# Fitting a nanobody to a bacterial STAS/SEC14 domain

A surface that mixes greasy side chains with charges and open backbone poses a double problem: a binder must cover the nonpolar parts without stranding polar groups away from water. This site on a bacterial STAS/SEC14 domain-containing protein offers such a mixture, spread across helices and loops. The structures and binding effects here are model predictions, and experiments might show something different.

Target sequence: MLTTITNLPDNIVGVSATGKVTAQDYERVLIPLIEEKLKRHKKLSCLYQLGPDFEGFEPAALWNDASIGMRHPFSWTRIACVTDVDWIFNTTKAFGFLSAGHMRVFRNAELEAATKWIIEAD

Starting nanobody: QLQLVESGGGLVQAGGSLRLSCTASGFTFIMGWFRQGPGKEREFVASIVSIADVTYYADSVKGRFTISRDNAKNTLYLQMNSLKSEDTAVYYCATPRDYPPNIRKISNYDYWGKGTRVTVSS

The predicted pose of the binder on its target:
């Protein structure tokens, strides 16, 4: 499940994952959020949190993630991935659109630092 | 519908080498090798995130075994060097249905090959 992170500047896409992240989470939450904000902003930053209750990705969710990267390859300023999952922390290639921006990976204990770094980009 | 076929097992003397192969009938993002020795439970050997070249090994095989993948051939490999009698087992290739946080845990794997037998003689 993806939920929107509130109280962020309008040019920042913030989402938090709990349980299994599905293709519907991308179709109903992440993609509409990105596309609505791109109507108002030329470039976005992203805060993508895989919280302590994150349980994995449905394969179709990663196909939808890749489609974001193909449609919006130059729309990203900064991307923060927050996770305690070792294989995700060690690779950004698991997220199709994350390679398009200036990306950093943080642990969940560093969520405040990740948020400050994302906001710093404007 | 996903099918996994292991090959390359056989009889080898201790200190020898052997290369196992696993061919998958469809796209696999995360793959693993597991083994079951005589009178033992099936245990983790190694896993790989196929497009990120991120690998994990059981402590008992680190430095001796190398997992790799040829994405063009859709084939997973396990290069086993410095073989010991304790490595005698049926070796299984497996892949999860979803992309779980823990890719070392046997219960997260859903699709299994039939296995290939490795016997290490002293």
């Amino acid at each position: 499940m993806l939920t929107t992170i509130t109280n962020l500047p309008d040019n920042i896409v913030g989402v938090s994952a709990t349980g299994k992240v599905t293709a519907q989470d991308y179709e109903r939450v992440l993609i509409p959020l990105i596309e609505e904000k791109l109507k108002r902003h030329k470039k976005l930053s992203c805060l993508y949190q895989l919280g302590p209750d994150f349980e994995g990705f449905e394969p179709a969710a990663l196909w939808n993630d890749a489609s974001i990267g193909m449609r919006h390859p130059f729309s990203w300023t900064r991307i923060a991935c927050v996770t305690d999952v070792d294989w995700i922390f060690n690779t950004t290639k698991a997220f199709g659109f994350l390679s398009a921006g200036h990306m950093r990976v943080f642990r969940n204990a560093e969520l405040e630092a990740a948020t400050k770094w994302i906001i710093e980009a404007d | 519908q996903l099918q996994l076929v292991e090959s390359g097992g056989g009889l080898v003397q201790a200190g020898g080498s052997l290369r196992l192969s696993c061919t998958a009938s469809g796209f696999t993002f995360i793959m693993g090798w597991f083994r079951q020795g005589p009178g033992k439970e099936r245990e983790f050997v190694a896993s790989i995130v196929s497009i990120a070249d991120v690998t994990y090994y059981a402590d008992s095989v680190k430095g001796r075994f190398t997992i790799s993948r040829d994405n063009a051939k859709n084939t997973l490999y396990l290069q086993m060097n410095s073989l010991k009698s304790e490595d005698t087992a049926v070796y299984y290739c497996a892949t999860p249905r979803d992309y779980p946080p823990n890719i070392r845990k046997i219960s997260n794997y859903d699709y299994w090959g039939k296995g290939t037998r490795v016997t290490v003689s002293s």

Residues are numbered sequentially along each chain, without an antibody numbering scheme. Each step mutates the current lead, the best nanobody so far. Residues belong to the nanobody unless labelled as the target's.

## The helical face and its margins

Q: F29W/V54T/D98S replaces F29, which rests on target L62 and W87, V54, which lies against target N90 and T91, and D98, which forms a salt bridge with target K20. Is this an improvement or a regression?

A: A large predicted regression, with no reliable bound arrangement. Added bulk, added polarity or the lost charge pair could each contribute. The starting design remains the lead.

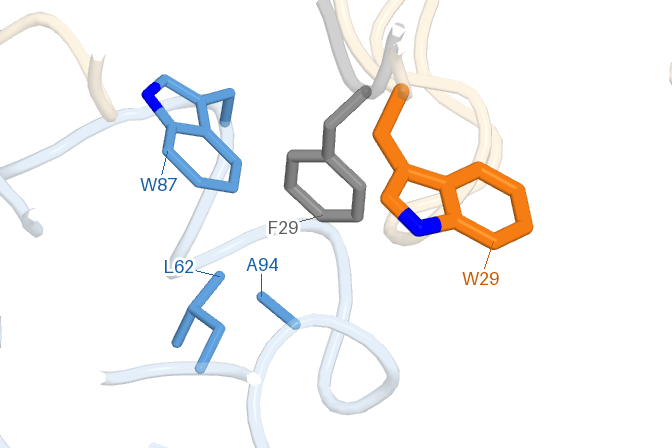
F29W is overlaid on the earlier pose near target L62, W87 and A94, with the old side chain gray, the new one orange and target residues blue. Each close-up shows one of several predicted models, with close polar atoms joined by dashes; only those that persist from model to model count as bonds in the text.

Q: I51 only grazes target K93. How does I51F change binding?

A: It boosts predicted binding and becomes the current lead. F51 finds no lasting partner, although the P101 backbone gains a hydrogen bond to target W87. The benefit may be indirect.

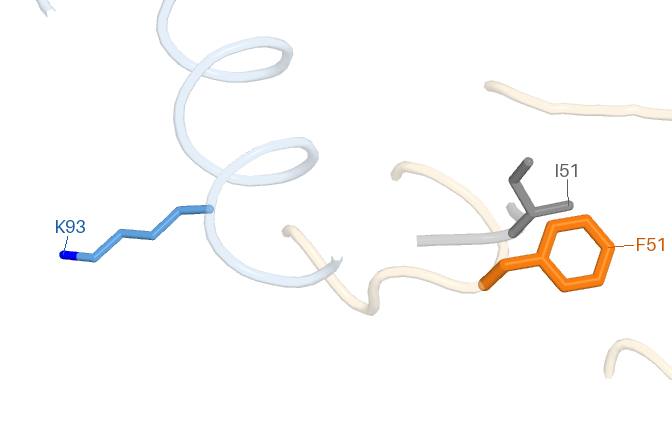
I51F is shown beside target K93.

Q: T28 has no regular contact, while F29 now leans on target W87. What happens to affinity with T28Q/F29L?

A: Predicted affinity rises, and both mutations are kept. Q28 also lacks a partner, and L29 just brushes target L62 and W87, so the contacts do not explain the gain.

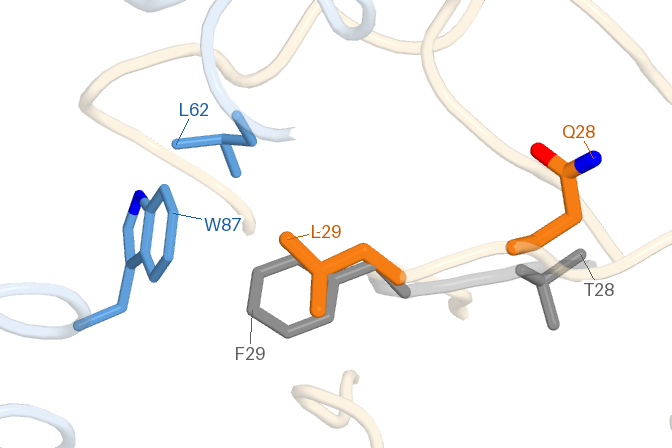
T28Q/F29L is shown with target L62 and W87.

## Where the target's loop meets its helices

Q: V54T/Y99D/P101K alters V54, now against target W87 and N90, and two residues of the nanobody's third binding loop. Y99 shares a backbone hydrogen bond with target F57 and nestles among target F57, P59, L62 and W87. P101 covers target E55, G56 and V85, its backbone bonded to target W87. Improvement or regression?

A: A severe regression in the model, which cannot place the nanobody with confidence. Burying new charges is a plausible cost, though no mutation is isolated.

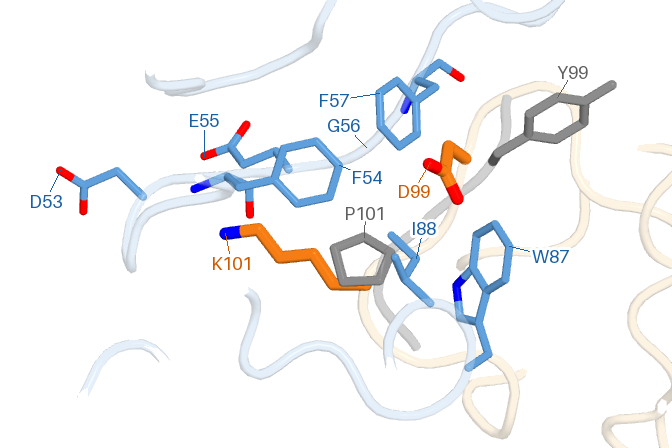
Y99D/P101K is overlaid on the earlier pose near target F54, E55, F57 and W87.

Q: D98E/Y99L/P101I changes the same two loop residues along with the partner of target K20. How does binding respond?

A: Predicted binding erodes sharply, and no convincing complex forms. Charge is conserved, which points toward side-chain shape or the loss of proline's backbone restraint.

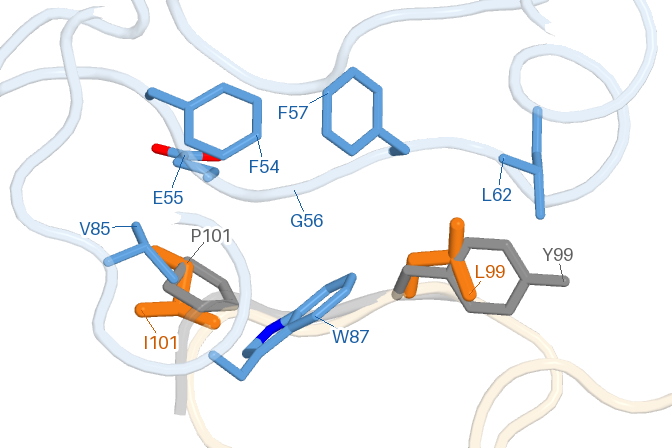
Y99L/P101I is shown with target F54, F57, L62, V85 and W87.

Q: V49 sits against target W87. What does V49M do to affinity?

A: Predicted affinity falls steeply, leaving the binding position uncertain. Both residues are nonpolar, so the longer methionine probably does not fit where compact valine does.

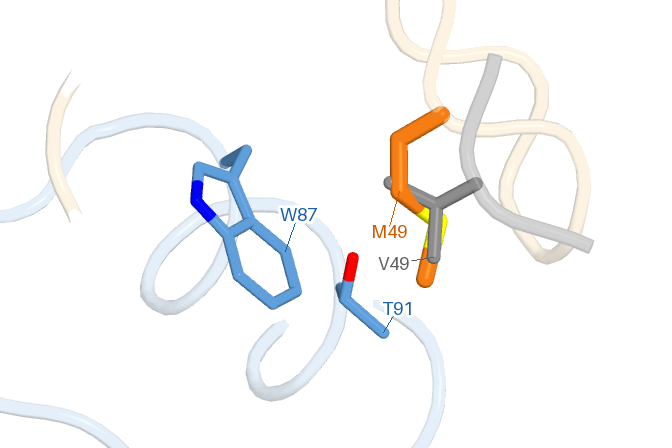
V49M is shown near target W87 and T91.

Q: Y99F/P101A removes the hydroxyl from the ring beside target F57 and trims the proline beside target E55, G56 and V85. Is the variant better or worse than the current lead?

A: It is predicted to be much worse. F99 keeps tyrosine's contacts, while A101 meets target F54, E55 and V85 and adds a backbone hydrogen bond to target E55. D98 shifts its packing from target K20 to target P59. These contacts hardly explain so large a loss; a looser loop or the missing hydroxyl might.

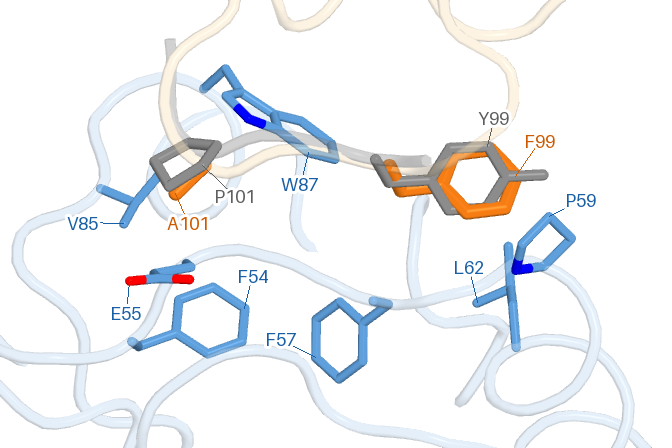
Y99F/P101A is shown among target E55, F57, P59, V85 and W87.

## The rim and the central tryptophan

Q: Q28 makes no sustained contact with the target. How does Q28G affect binding?

A: It erodes predicted binding. G28 has no partner either, so contacts offer no explanation, but glycine's flexibility may unsettle the loop carrying L29 and I30.

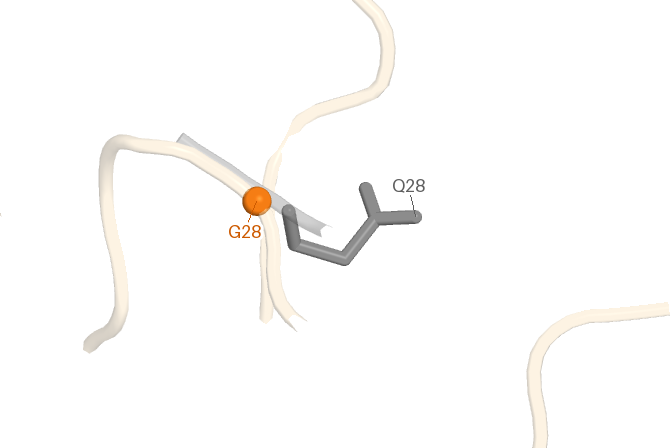
Q28G is shown with no target residue close enough to draw.

Q: Y56 lies against target D86 and W87, hydrogen bonding to their backbone and to target N90. R97 skims target P59, and P101 covers target E55, G56 and V85. What happens to affinity with Y56H/R97L/P101N?

A: Computed affinity drops a long way, with no dependable pose. Histidine may be too short to reach tyrosine's partners, but the other mutations could matter as much.

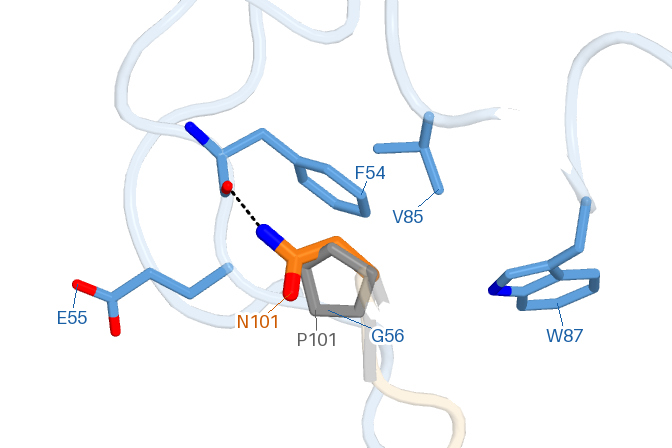
P101N is shown with target F54, E55, G56, V85 and W87.

Q: V54N/Y99N puts amides where V54 meets target W87 and N90 and where Y99 meets target F57, P59, L62 and W87. Does this improve on the current lead?

A: No, it is a major predicted regression, and the model settles on no clear complex. Small polar groups are probably poor cover for this largely nonpolar patch.

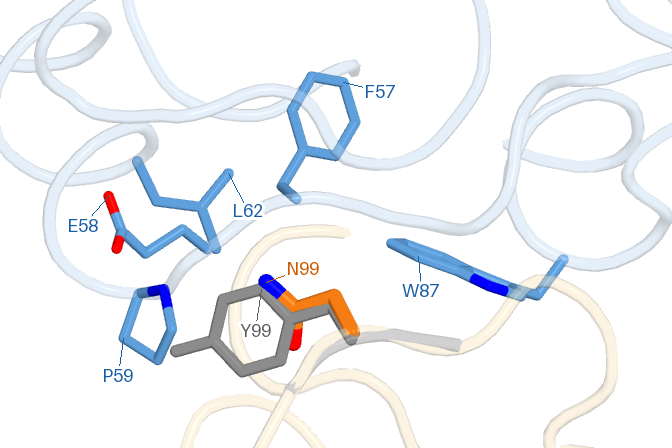
Y99N is shown near target F57, P59, L62 and W87.

## The charged edge and the neighboring nonpolar patch

Q: F51 has no steady partner, R97 lightly touches target P59, and D98 pairs with target K20. How does F51I/R97K/D98Y change binding?

A: It boosts predicted binding, and all three mutations carry forward. The restored I51 now packs against target T91 and F95, while K97 still skims target P59. Y98 gives up the salt bridge and lies against target K20 and E58. An aromatic ring may suit the carbon stretches of those side chains, but the credit cannot be divided.

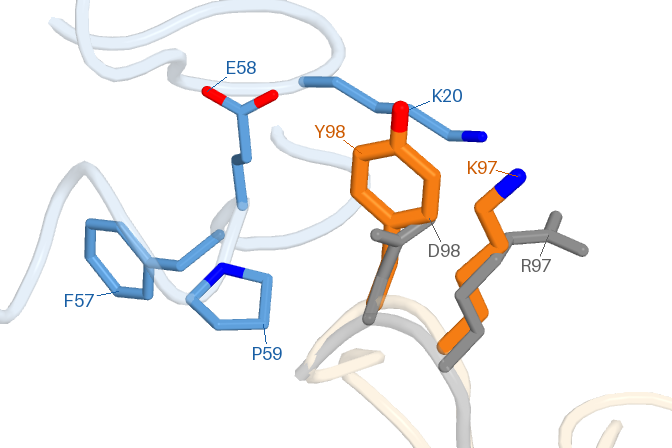
R97K/D98Y is shown with target K20, F57, E58 and P59.

Q: Y99 still touches target F57, P59, L62 and W87. What happens to affinity with Y99R?

A: Predicted affinity falls sharply. R99 keeps the backbone hydrogen bond and most of the packing but loses target P59. Its charge is probably unwelcome among these nonpolar neighbors.

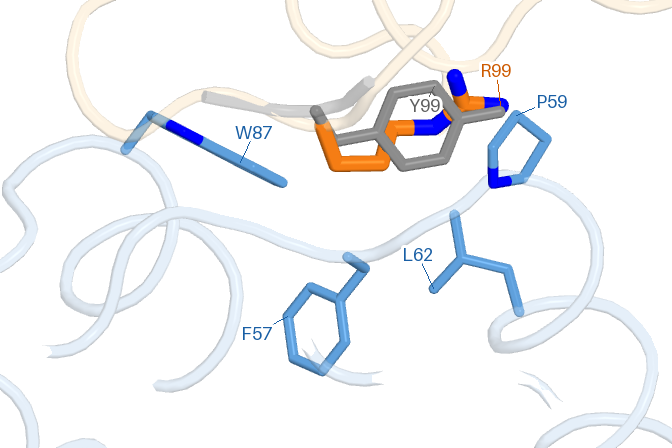
Y99R is shown among target F57, P59, L62 and W87.

Q: Y99L offers that same patch a branched hydrocarbon. Improvement or regression?

A: A predicted regression, though milder than with arginine. L99 retains all of tyrosine's partners, while A52 loses contact with target T91. Leucine seems to match the chemistry but fill the space less well.

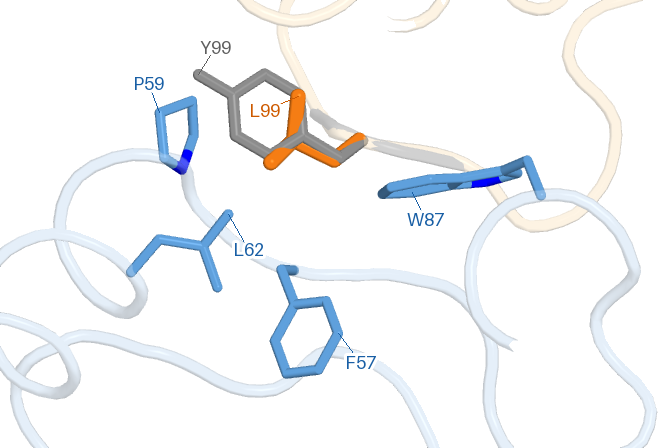
Y99L is shown among target F57, P59, L62 and W87.

## Both flanks of the central tryptophan

Q: Y56 packs against target D86 and W87 and hydrogen bonds to target N90 and the target W87 backbone. Y98 lies on target K20 and E58. How does Y56L/Y98M alter binding?

A: It greatly erodes predicted binding. L56 loses steady contact, and L29 stops packing against target W87, whereas M98 keeps its partners and adds target F57. Position 56 is the likelier cause, since leucine's side chain cannot hydrogen bond.

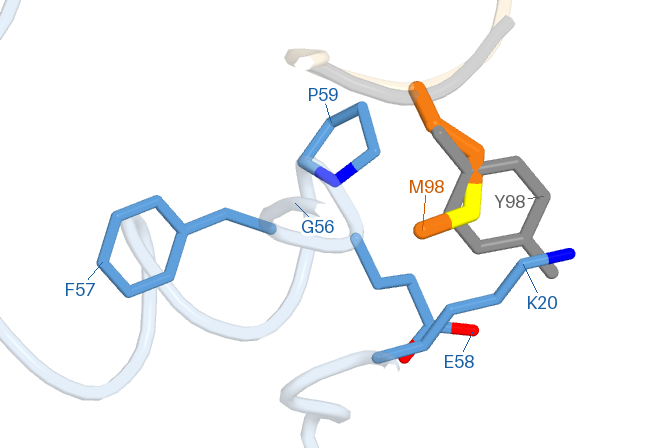
Y98M is shown with target K20, F57 and E58.

Q: Y56, Y99 and I103 all press on target W87. Where does affinity go with Y56I/Y99V/I103F?

A: Far down in the prediction, with no trustworthy pose. Removing two rings and adding one elsewhere probably distorts the enclosure around the tryptophan.

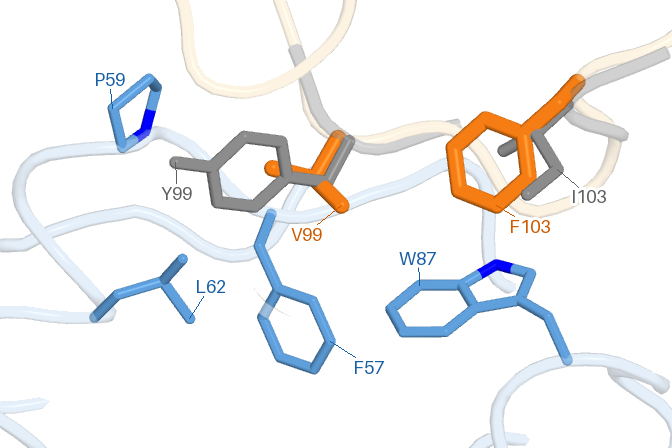
Y99V/I103F is shown near target F57, P59, L62 and W87.

Q: P100 hydrogen bonds through its backbone to target W87. Is P100M an improvement or a regression?

A: A large computed regression, leaving the complex poorly defined. Methionine has the same backbone carbonyl, so proline's role may be to hold that group in position.

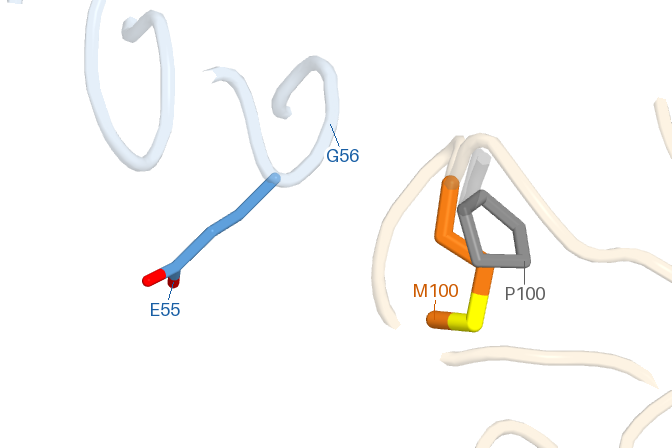
P100M is shown beside target E55 and G56.

Q: Q28 lacks a steady partner, Y98 meets target K20 and E58, and P101 now rests on target F54, E55 and V85. How does Q28S/Y98E/P101I change binding?

A: Predicted binding weakens greatly. S28 remains unpartnered, I101 keeps proline's contacts, and E98 forms a salt bridge with target K20 but leaves target E58. The charge pair apparently cannot offset the other changes, perhaps lost ring packing or loop stiffness.

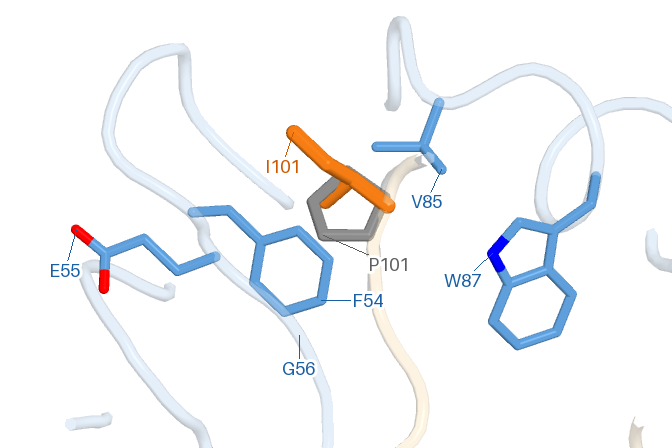
P101I is shown with target F54, E55, G56, V85 and W87.

Q: V49 touches target W87, and Y99 spans target F57, P59, L62 and W87. What happens to affinity with V49P/Y99F?

A: Predicted affinity plunges, and no secure placement emerges. Proline may distort the backbone at position 49, although the missing hydroxyl could also contribute.

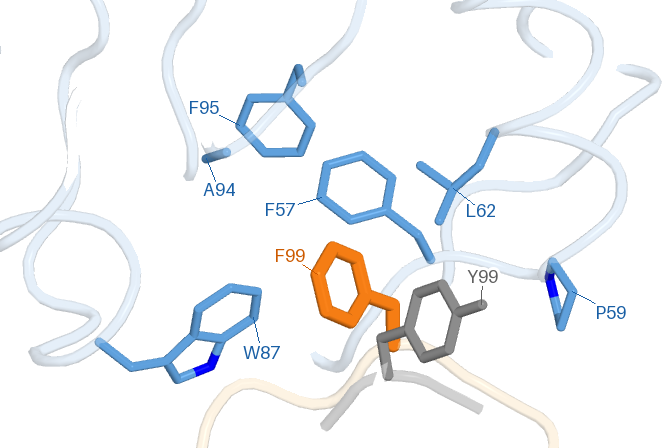
Y99F is shown near target F57, P59, L62 and W87.

## The whole interface

The best design comes from the F51I/R97K/D98Y step. With position 51 back to isoleucine, it differs from the start by T28Q/F29L/R97K/D98Y. It is predicted to bind far better than the start, through a confidently modelled interface.

Final nanobody: QLQLVESGGGLVQAGGSLRLSCTASGFQLIMGWFRQGPGKEREFVASIVSIADVTYYADSVKGRFTISRDNAKNTLYLQMNSLKSEDTAVYYCATPKYYPPNIRKISNYDYWGKGTRVTVSS

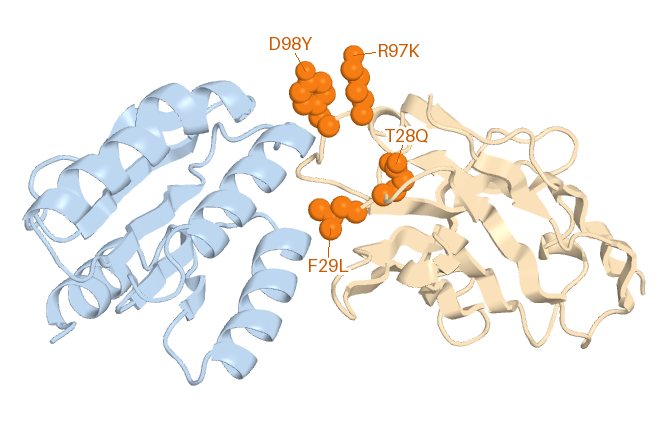
The final complex shows the target in pale blue and the nanobody in pale orange, with side chains that differ from the start as orange spheres.

The predictions favor surrounding target W87 with well-fitted nonpolar residues: L29, I30, V49, V54 and I103. I51 and A52 extend that cover along the helix. Two tyrosines combine packing with hydrogen bonds, Y56 at target W87 and N90, and Y99, through its backbone, at target F57. Proline is favored at 100 and probably at 101, which is never changed alone. Beside target K20 and E58, the best combination uses tyrosine at 98 and needs no salt bridge.

The predictions disfavor a charge or a smaller side chain at 99, a longer one at 49, and, on evidence from combined mutations, losing the hydrogen-bonding ring at 56. They also caution against changes likely to loosen a loop, such as replacing P100 or putting glycine at 28, even where the side chain makes no steady contact with the target.